Engineer: How does a small helical binder cover a greasy patch while also satisfying the charges around it? That is the problem on this DUF3168 domain-containing protein from Brucellaceae, where a mostly helical site mixes leucine and methionine with glutamate, lysine and arginine.

The target sequence is: MNGAALVLQKAILAWLQAAPLLMEKLHGQGIYDNVPPHAAFPYISFGQSQIYAWDTDSGTGEEHNLVLHIWARSNGRRQVLELMMLVEGLMEALASSQQKPDIGGYHLVNLTLQSSQTRNDDLRDGYNGQLRYRAVTEKIEGA

The starting minibinder is: NEEKEVLEELLGDSIDTYKSLAKEYEEAKKKGKASKEELENILLQMGIYSIIIQLIKRRLAQF

Predicted structure:
């Protein structure tokens, strides 16, 4: 994972962890970049990301395709739908903020929801929600 | 349906959170004890929940 991807992931993690209603619905747990073995449900995790060069006339940047997974058991579908809506709203708030959180030497140029879907997961005896995002970051030069 | 019911419940929760923050802001401002930074953080949180509320309403309009 290159530096821009790591910084963006940490910024998104911190943004989501700072949201009281989301953390209440997660029971004070469980947004992971590296999911521990036997993580308790519900939780949110980062999936695989893909990163491409995004150079413009004005600078150097990266395009990110990133995934957030939401996992729940028991009331799984209902919990996943609830958590997905909260995450979608928080991500939209991040995307539209004029004073975005520090992204460690990068501007977050845009952040756009590309798709959302849910599925049963018989292997985990649970329910999964998946949110796919496209983001563009540009390195801050002379900042 | 189940998605609509989840969204309606979440909308209520989000509105309650927004109203609680608005009350906290007015009380802090009225008493004059809160720092500028504390007041700005409450406004930031209210802005976030305003966006969440509008997103949920937009989604509900599709039913």
């Amino acid at each position: 994972m290159n530096g821009a991807a790591l910084v963006l992931q940490k910024a998104i993690l911190a943004w989501l962890q700072a949201a009281p209603l989301l953390m209440e619905k997660l029971h004070g747990q469980g947004i992971y970049d590296n999911v521990p073995p036997h993580a308790a449900f519900p939780y949110i995790s980062f999936g695989q990301s893909q990163i491409y060069a995004w150079d413009t006339d004005s600078g150097t940047g990266e395009e990110h395709n990133l995934v957030l997974h939401i996992w729940a058991r028991s009331n799984g579908r209902r919990q996943v739908l609830e958590l997905m809506m909260l995450v979608e709203g928080l991500m939209e708030a991040l995307a539209s903020s004029q004073q975005k959180p520090d992204i460690g030497g990068y501007h977050l140029v845009n952040l756009t929801l590309q798709s959302s879907q849910t599925r049963n997961d018989d292997l985990r005896d649970g329910y999964n929600g998946q949110l796919r995002y496209r983001a563009v970051t540009e390195k801050i030069e002379g900042a | 349906n189940e998605e609509k019911e989840v969204l309606e419940e979440l909308l209520g929760d989000s509105i309650d959170t927004y109203k609680s923050l608005a009350k906290e802001y007015e009380e802090a401002k009225k008493k004059g004890k809160a720092s500028k930074e504390e007041l700005e953080n409450i406004l930031l949180q209210m802005g976030i929940y305003s966006i969440i509320i509008q997103l949920i309403k937009r989604r509900l309009a599709q039913f």

Analyst: Nothing here comes from an assay; all structures and effects on binding are a model's predictions. The binder's first helix lays Val6, Leu7 and Leu10 along the target's Arg78 to Leu86 stretch. Its second helix reaches from target Met85 to Ala93 and across to Trp15 and Leu21.

Engineer: What happens with Leu55 to Ile, in the binder's second helix?

Analyst: The swap is predicted to be deleterious. Leucine rests against target Met85 and Glu88, whereas isoleucine meets Glu88 and Glu92. Moving the branch toward the backbone probably costs useful hydrophobic contact with the methionine, so Leu55 stays.

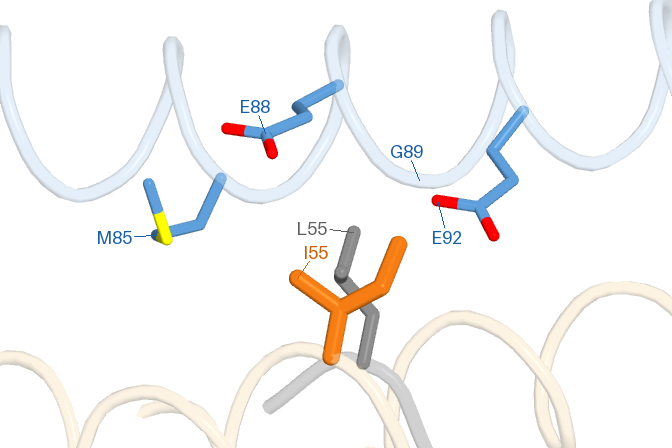
Binder Leu55 to Ile, with the old side chain gray, the new one orange, and target Met85, Glu88, Gly89 and Glu92 blue. Here and below, any dashes link polar atoms that lie close in one sampled model; the text goes by what most predictions agree on, which may be fewer bonds.

Engineer: What about Glu9 to Tyr in the first helix, together with Ile52 to Trp in the second?

Analyst: The predicted effect is strongly negative. Tyrosine replaces a salt bridge to target Arg78 with packing. Ile52 covers target Gly89 and Leu90, while tryptophan contacts Leu21, Leu86 and Gly89 and hydrogen-bonds to the Leu86 backbone. Losses elsewhere include binder Asp13's salt bridge to target Lys25. The large ring may disturb the fit, but the swaps' effects cannot be separated.

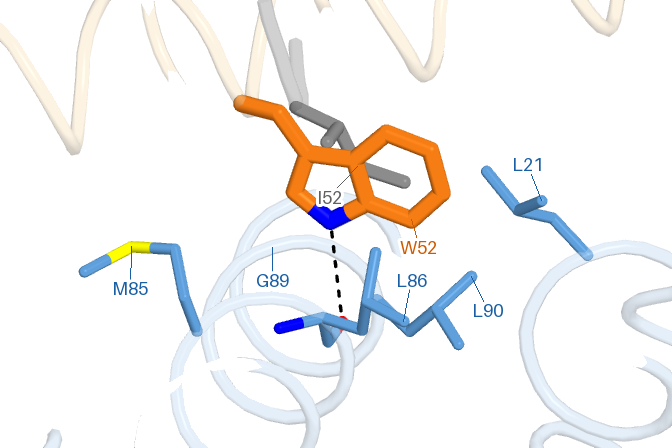
Binder Ile52 to Trp, with target Leu21, Met85, Leu86, Gly89 and Leu90.

Engineer: And Leu10 to Met, in the first helix?

Analyst: This mutant is predicted to be deleterious. Both side chains touch target Glu82 and Met85, but methionine exchanges Leu86 for Leu81, and binder Asp13 loses its bridge to target Lys25. Branched leucine may seat this helix better than a flexible chain does.

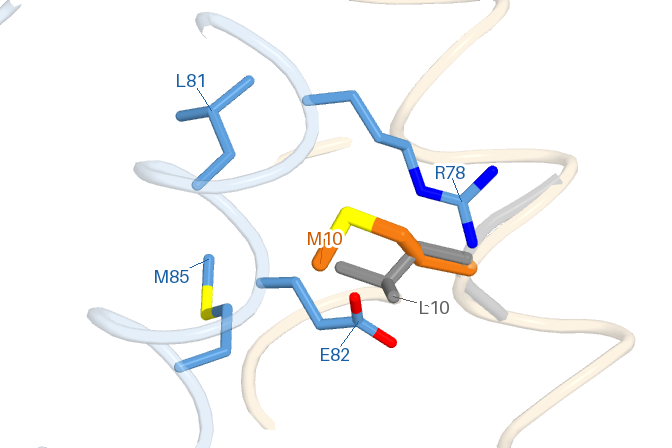
Binder Leu10 to Met, with the old binder overlaid on the new pose, beside target Arg78, Leu81, Glu82 and Met85.

Engineer: How does Glu3 to Tyr fare, near the binder's N terminus?

Analyst: It is predicted to be beneficial, giving the best design so far. Glutamate only grazes target Arg77 and Leu81, while tyrosine lies against Leu81. The ring plausibly offers that leucine a better nonpolar partner. Tyr3 is carried forward.

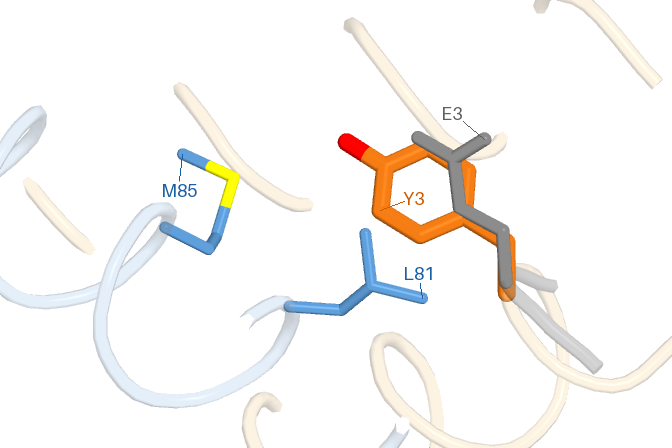
Binder Glu3 to Tyr, with target Leu81 and Met85.

Engineer: Suppose Lys31 to Ser and Ile51 to Val are added together.

Analyst: The predicted effect is positive, and both are kept. Position 31, in the first helix, has no lasting target contact with either residue. In the second helix, valine touches target Glu92 and Ala93 just as isoleucine does. The contacts don't explain the gain, and neither swap can take sole credit.

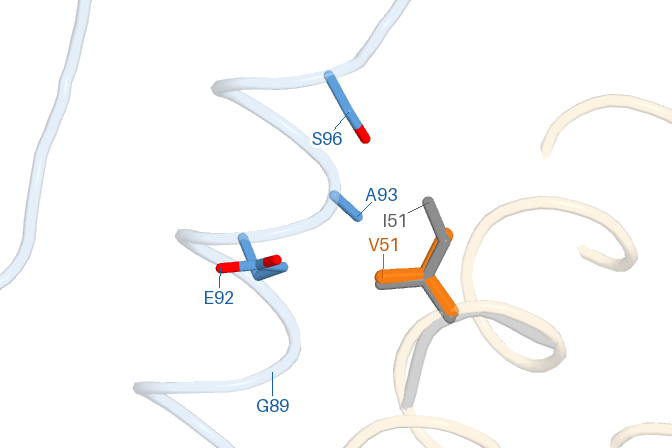
Binder Ile51 to Val, with target Gly89, Glu92, Ala93 and Ser96.

Engineer: What does Asp13 to Glu, in the first helix, do alongside Ile52 to Thr?

Analyst: Against the best design so far, the pair is predicted to be deleterious. Glutamate keeps the bridge to target Lys25 but gives up aspartate's contact with Leu21 and its closeness to Glu82. Ile52 here sits against target Leu86, Gly89 and Leu90, whereas threonine hardly reaches the latter two, though binder Ile48 picks up Leu90. A hydroxyl may suit this nonpolar patch poorly, but either swap could be responsible.

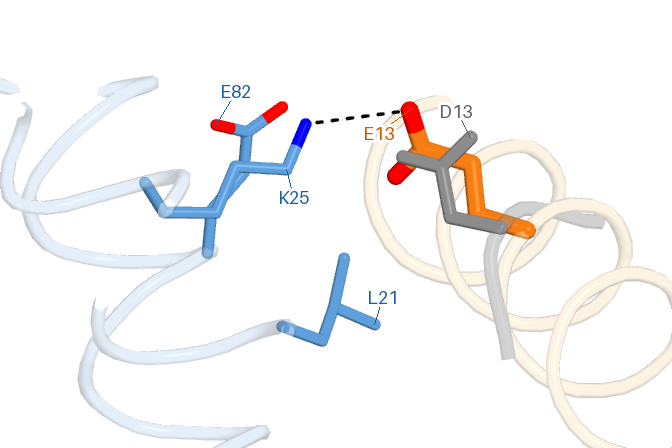
Binder Asp13 to Glu, with target Leu21, Lys25 and Glu82.

Engineer: What comes of Leu10 to Gly?

Analyst: Its predicted effect is negative. Leucine's packing against target Glu82, Met85 and Leu86 dwindles to a brush with Met85. Binder Ile52 also loses target Leu86, and binder Leu55 loses target Met85. Glycine probably leaves a gap and may loosen the helix too.

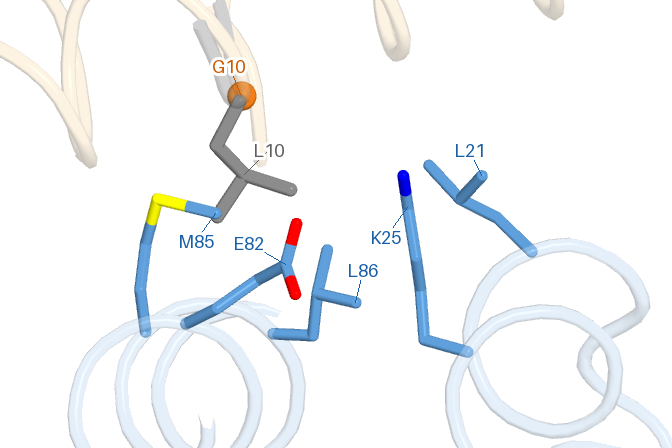
Binder Leu10 to Gly, with target Leu21, Lys25, Glu82, Met85 and Leu86.

Engineer: And Ile56 to Leu, in the second helix?

Analyst: That is predicted to be deleterious. Either isomer leans on target Met85, so the contacts offer no explanation. Ile56 remains.

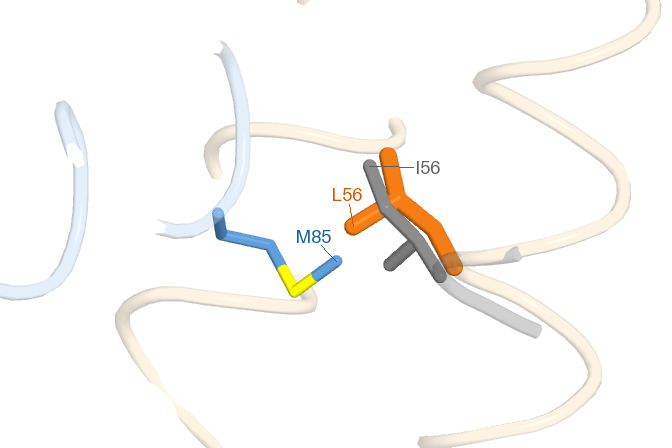
Binder Ile56 to Leu, with target Met85.

Engineer: How about Ile52 to Val?

Analyst: This swap is predicted to be beneficial, and Val52 joins the best design so far. Valine retains target Gly89 and Leu90 while letting go of Leu86. Because glycine has no side chain, a compact nonpolar residue opposite it may let the helices settle together more comfortably.

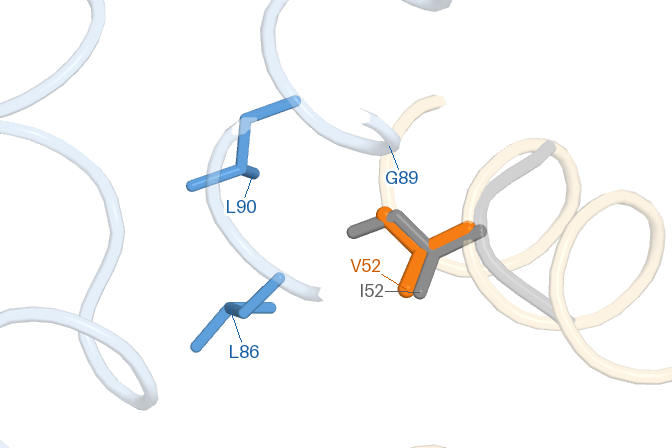
Binder Ile52 to Val, with target Leu86, Gly89 and Leu90.

Engineer: What does Glu9 to Arg do?

Analyst: It is predicted to be neutral, so Glu9 stays. The salt bridge to target Arg78 disappears, and arginine comes near the similarly charged target Lys25. Both changes look unfavorable, so perhaps these charges contribute little, as often happens where water screens them.

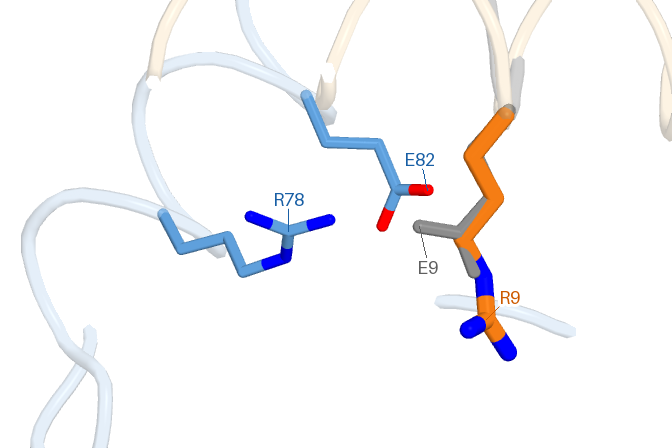
Binder Glu9 to Arg, with target Arg78 and Glu82.

Engineer: And Asp13 to Phe?

Analyst: The predicted effect is large and negative. Aspartate touches target Leu21 and pairs with Lys25, despite the nearby negative charge of Glu82. Phenylalanine lies against Leu21 and Lys25 but cannot form a salt bridge, and binder Val52 loses target Leu90. Lost charge pairing and added bulk may both matter.

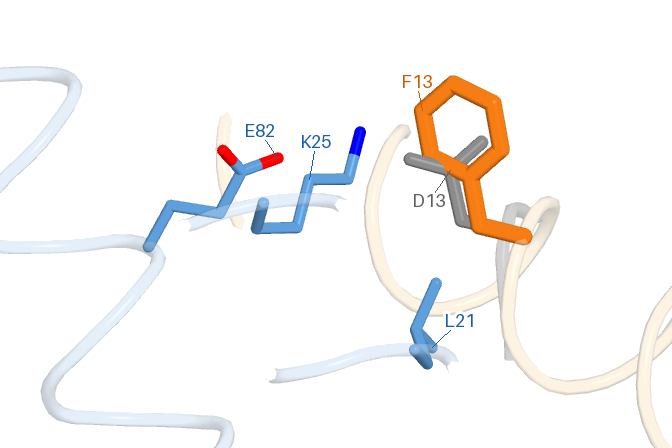
Binder Asp13 to Phe, with target Leu21, Lys25 and Glu82.

Engineer: What is the result of Val52 to Phe?

Analyst: This mutant is predicted to be strongly deleterious. The ring keeps target Gly89 but trades Leu90 for Leu86. Binder Asp13 separates from target Leu21, and binder Tyr49 from target Pro20. That suggests a bulky group opposite the glycine displaces neighboring parts of the interface.

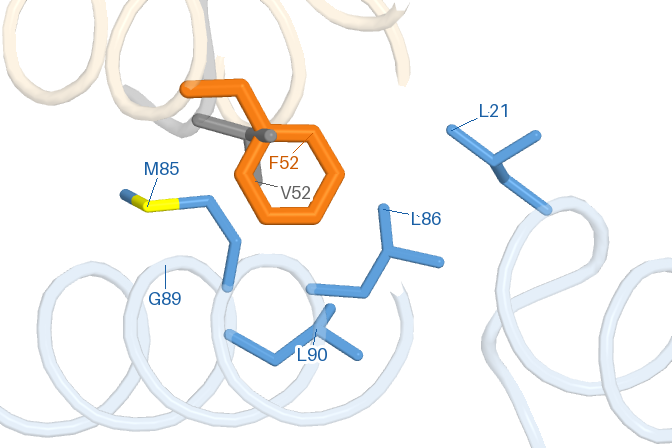
Binder Val52 to Phe, with target Leu21, Met85, Leu86, Gly89 and Leu90.

Engineer: How do Gln45 to Phe and Val51 to Tyr fare together, both in the second helix?

Analyst: Their predicted effect is strongly negative. Glutamine only skims target Ala18, Ala19 and Pro20, whereas phenylalanine settles onto them. At position 51, contact shifts from target Glu92 and Ala93 to Ala93 and Ser96. The rings may be awkward to accommodate despite the added packing, but neither can be blamed alone.

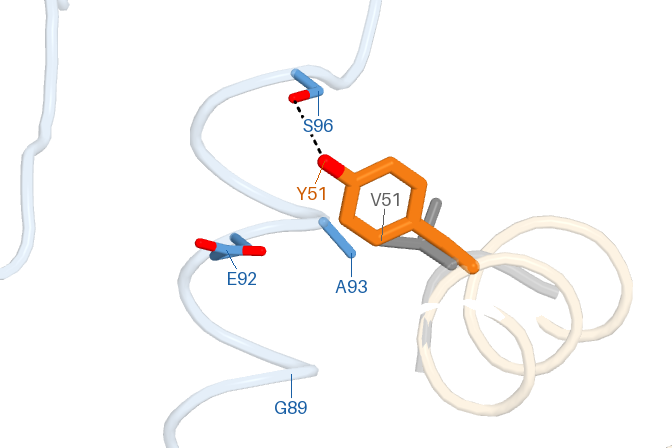
Binder Val51 to Tyr, with target Gly89, Glu92, Ala93 and Ser96.

Engineer: What about Asp13 to Glu by itself?

Analyst: Alone, it is predicted to be deleterious. Both acids touch target Leu21, bridge to Lys25 and sit near Glu82, so the contacts don't account for the difference. Holding the longer side chain in place might cost more.

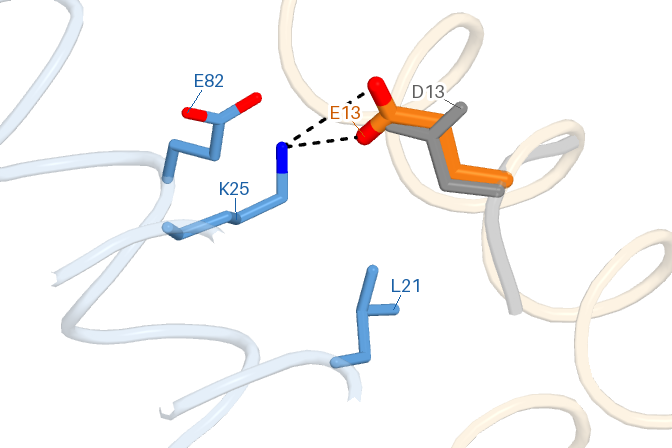
Binder Asp13 to Glu, beside target Leu21, Lys25 and Glu82.

Engineer: And Ser14 to Met in the first helix, with Ile48 to Phe in the second?

Analyst: The combination is predicted to be strongly deleterious. Serine scarcely meets target Leu21, while methionine engages Leu21 and Leu86. Position 48 leaves target Trp15 and Ala93 for Leu90. Binder Asp13 and Tyr49 also lose target Leu21 and Pro20, respectively. The combined bulk may distort the fit, though each swap's share is unknown.

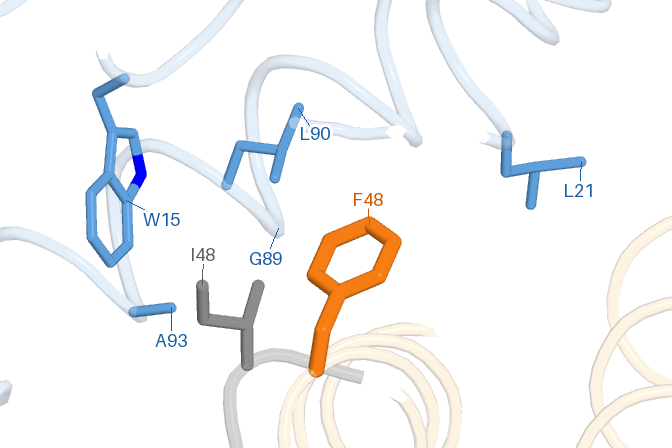
Binder Ile48 to Phe, with target Trp15, Leu21, Gly89, Leu90 and Ala93.

Engineer: What happens with Val51 to Phe?

Analyst: The predicted effect is negative. Phenylalanine keeps valine's contacts with target Glu92 and Ala93, but binder Val52 loses target Leu90, binder Leu55 loses target Glu88, and binder Arg58 loses its salt bridge to target Glu92. The ring seems to fit at its neighbors' expense.

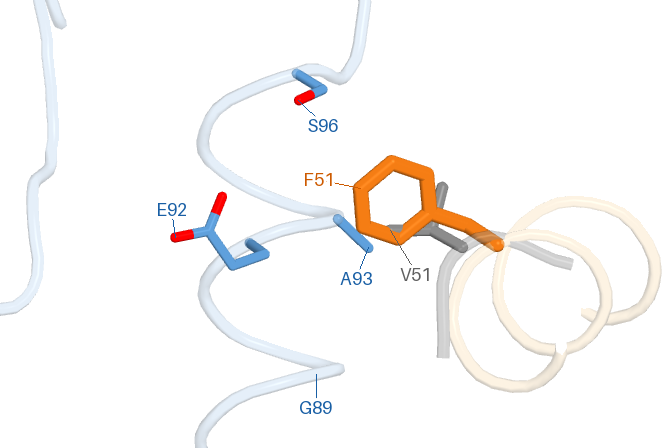
Binder Val51 to Phe, with target Gly89, Glu92, Ala93 and Ser96.

Engineer: Which design ranks highest overall?

Analyst: The one carrying Glu3 to Tyr, Lys31 to Ser, Ile51 to Val and Ile52 to Val. Relative to the start, the predicted effect is strongly positive, and the interface is modelled with confidence.

Its sequence is: NEYKEVLEELLGDSIDTYKSLAKEYEEAKKSGKASKEELENILLQMGIYSVVIQLIKRRLAQF

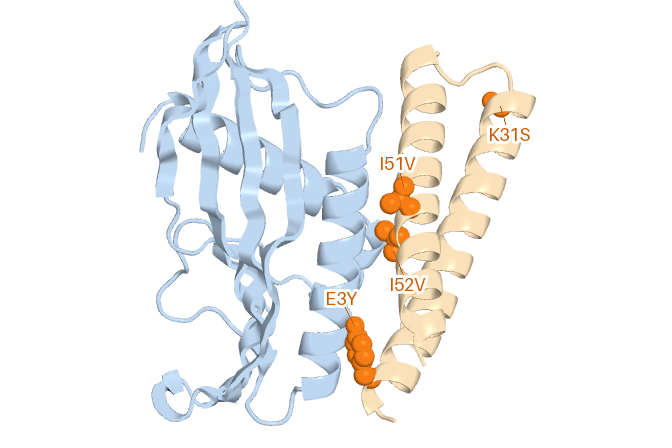
The whole final complex, with the target pale blue, the binder pale orange and side chains that differ from the start as orange spheres.

Engineer: So what does this target want from a binder?

Analyst: The predictions favor closely fitted aliphatic side chains at the center: binder Leu10, Leu55 and Ile56 around target Met85, and compact Val52 opposite target Gly89 and Leu90. Binder Ile48 and Val51 extend that surface over target Ala93, though the case for Ile48 rests on a paired swap.

Toward the edges, they favor binder Tyr3 against target Leu81 and the short acid Asp13 beside target Lys25, while the charge at binder position 9 appears less important. They argue against aromatic rings at binder positions 13, 51 and 52, and possibly 48, against glycine or methionine at 10, and against treating leucine and isoleucine as interchangeable at 55 and 56.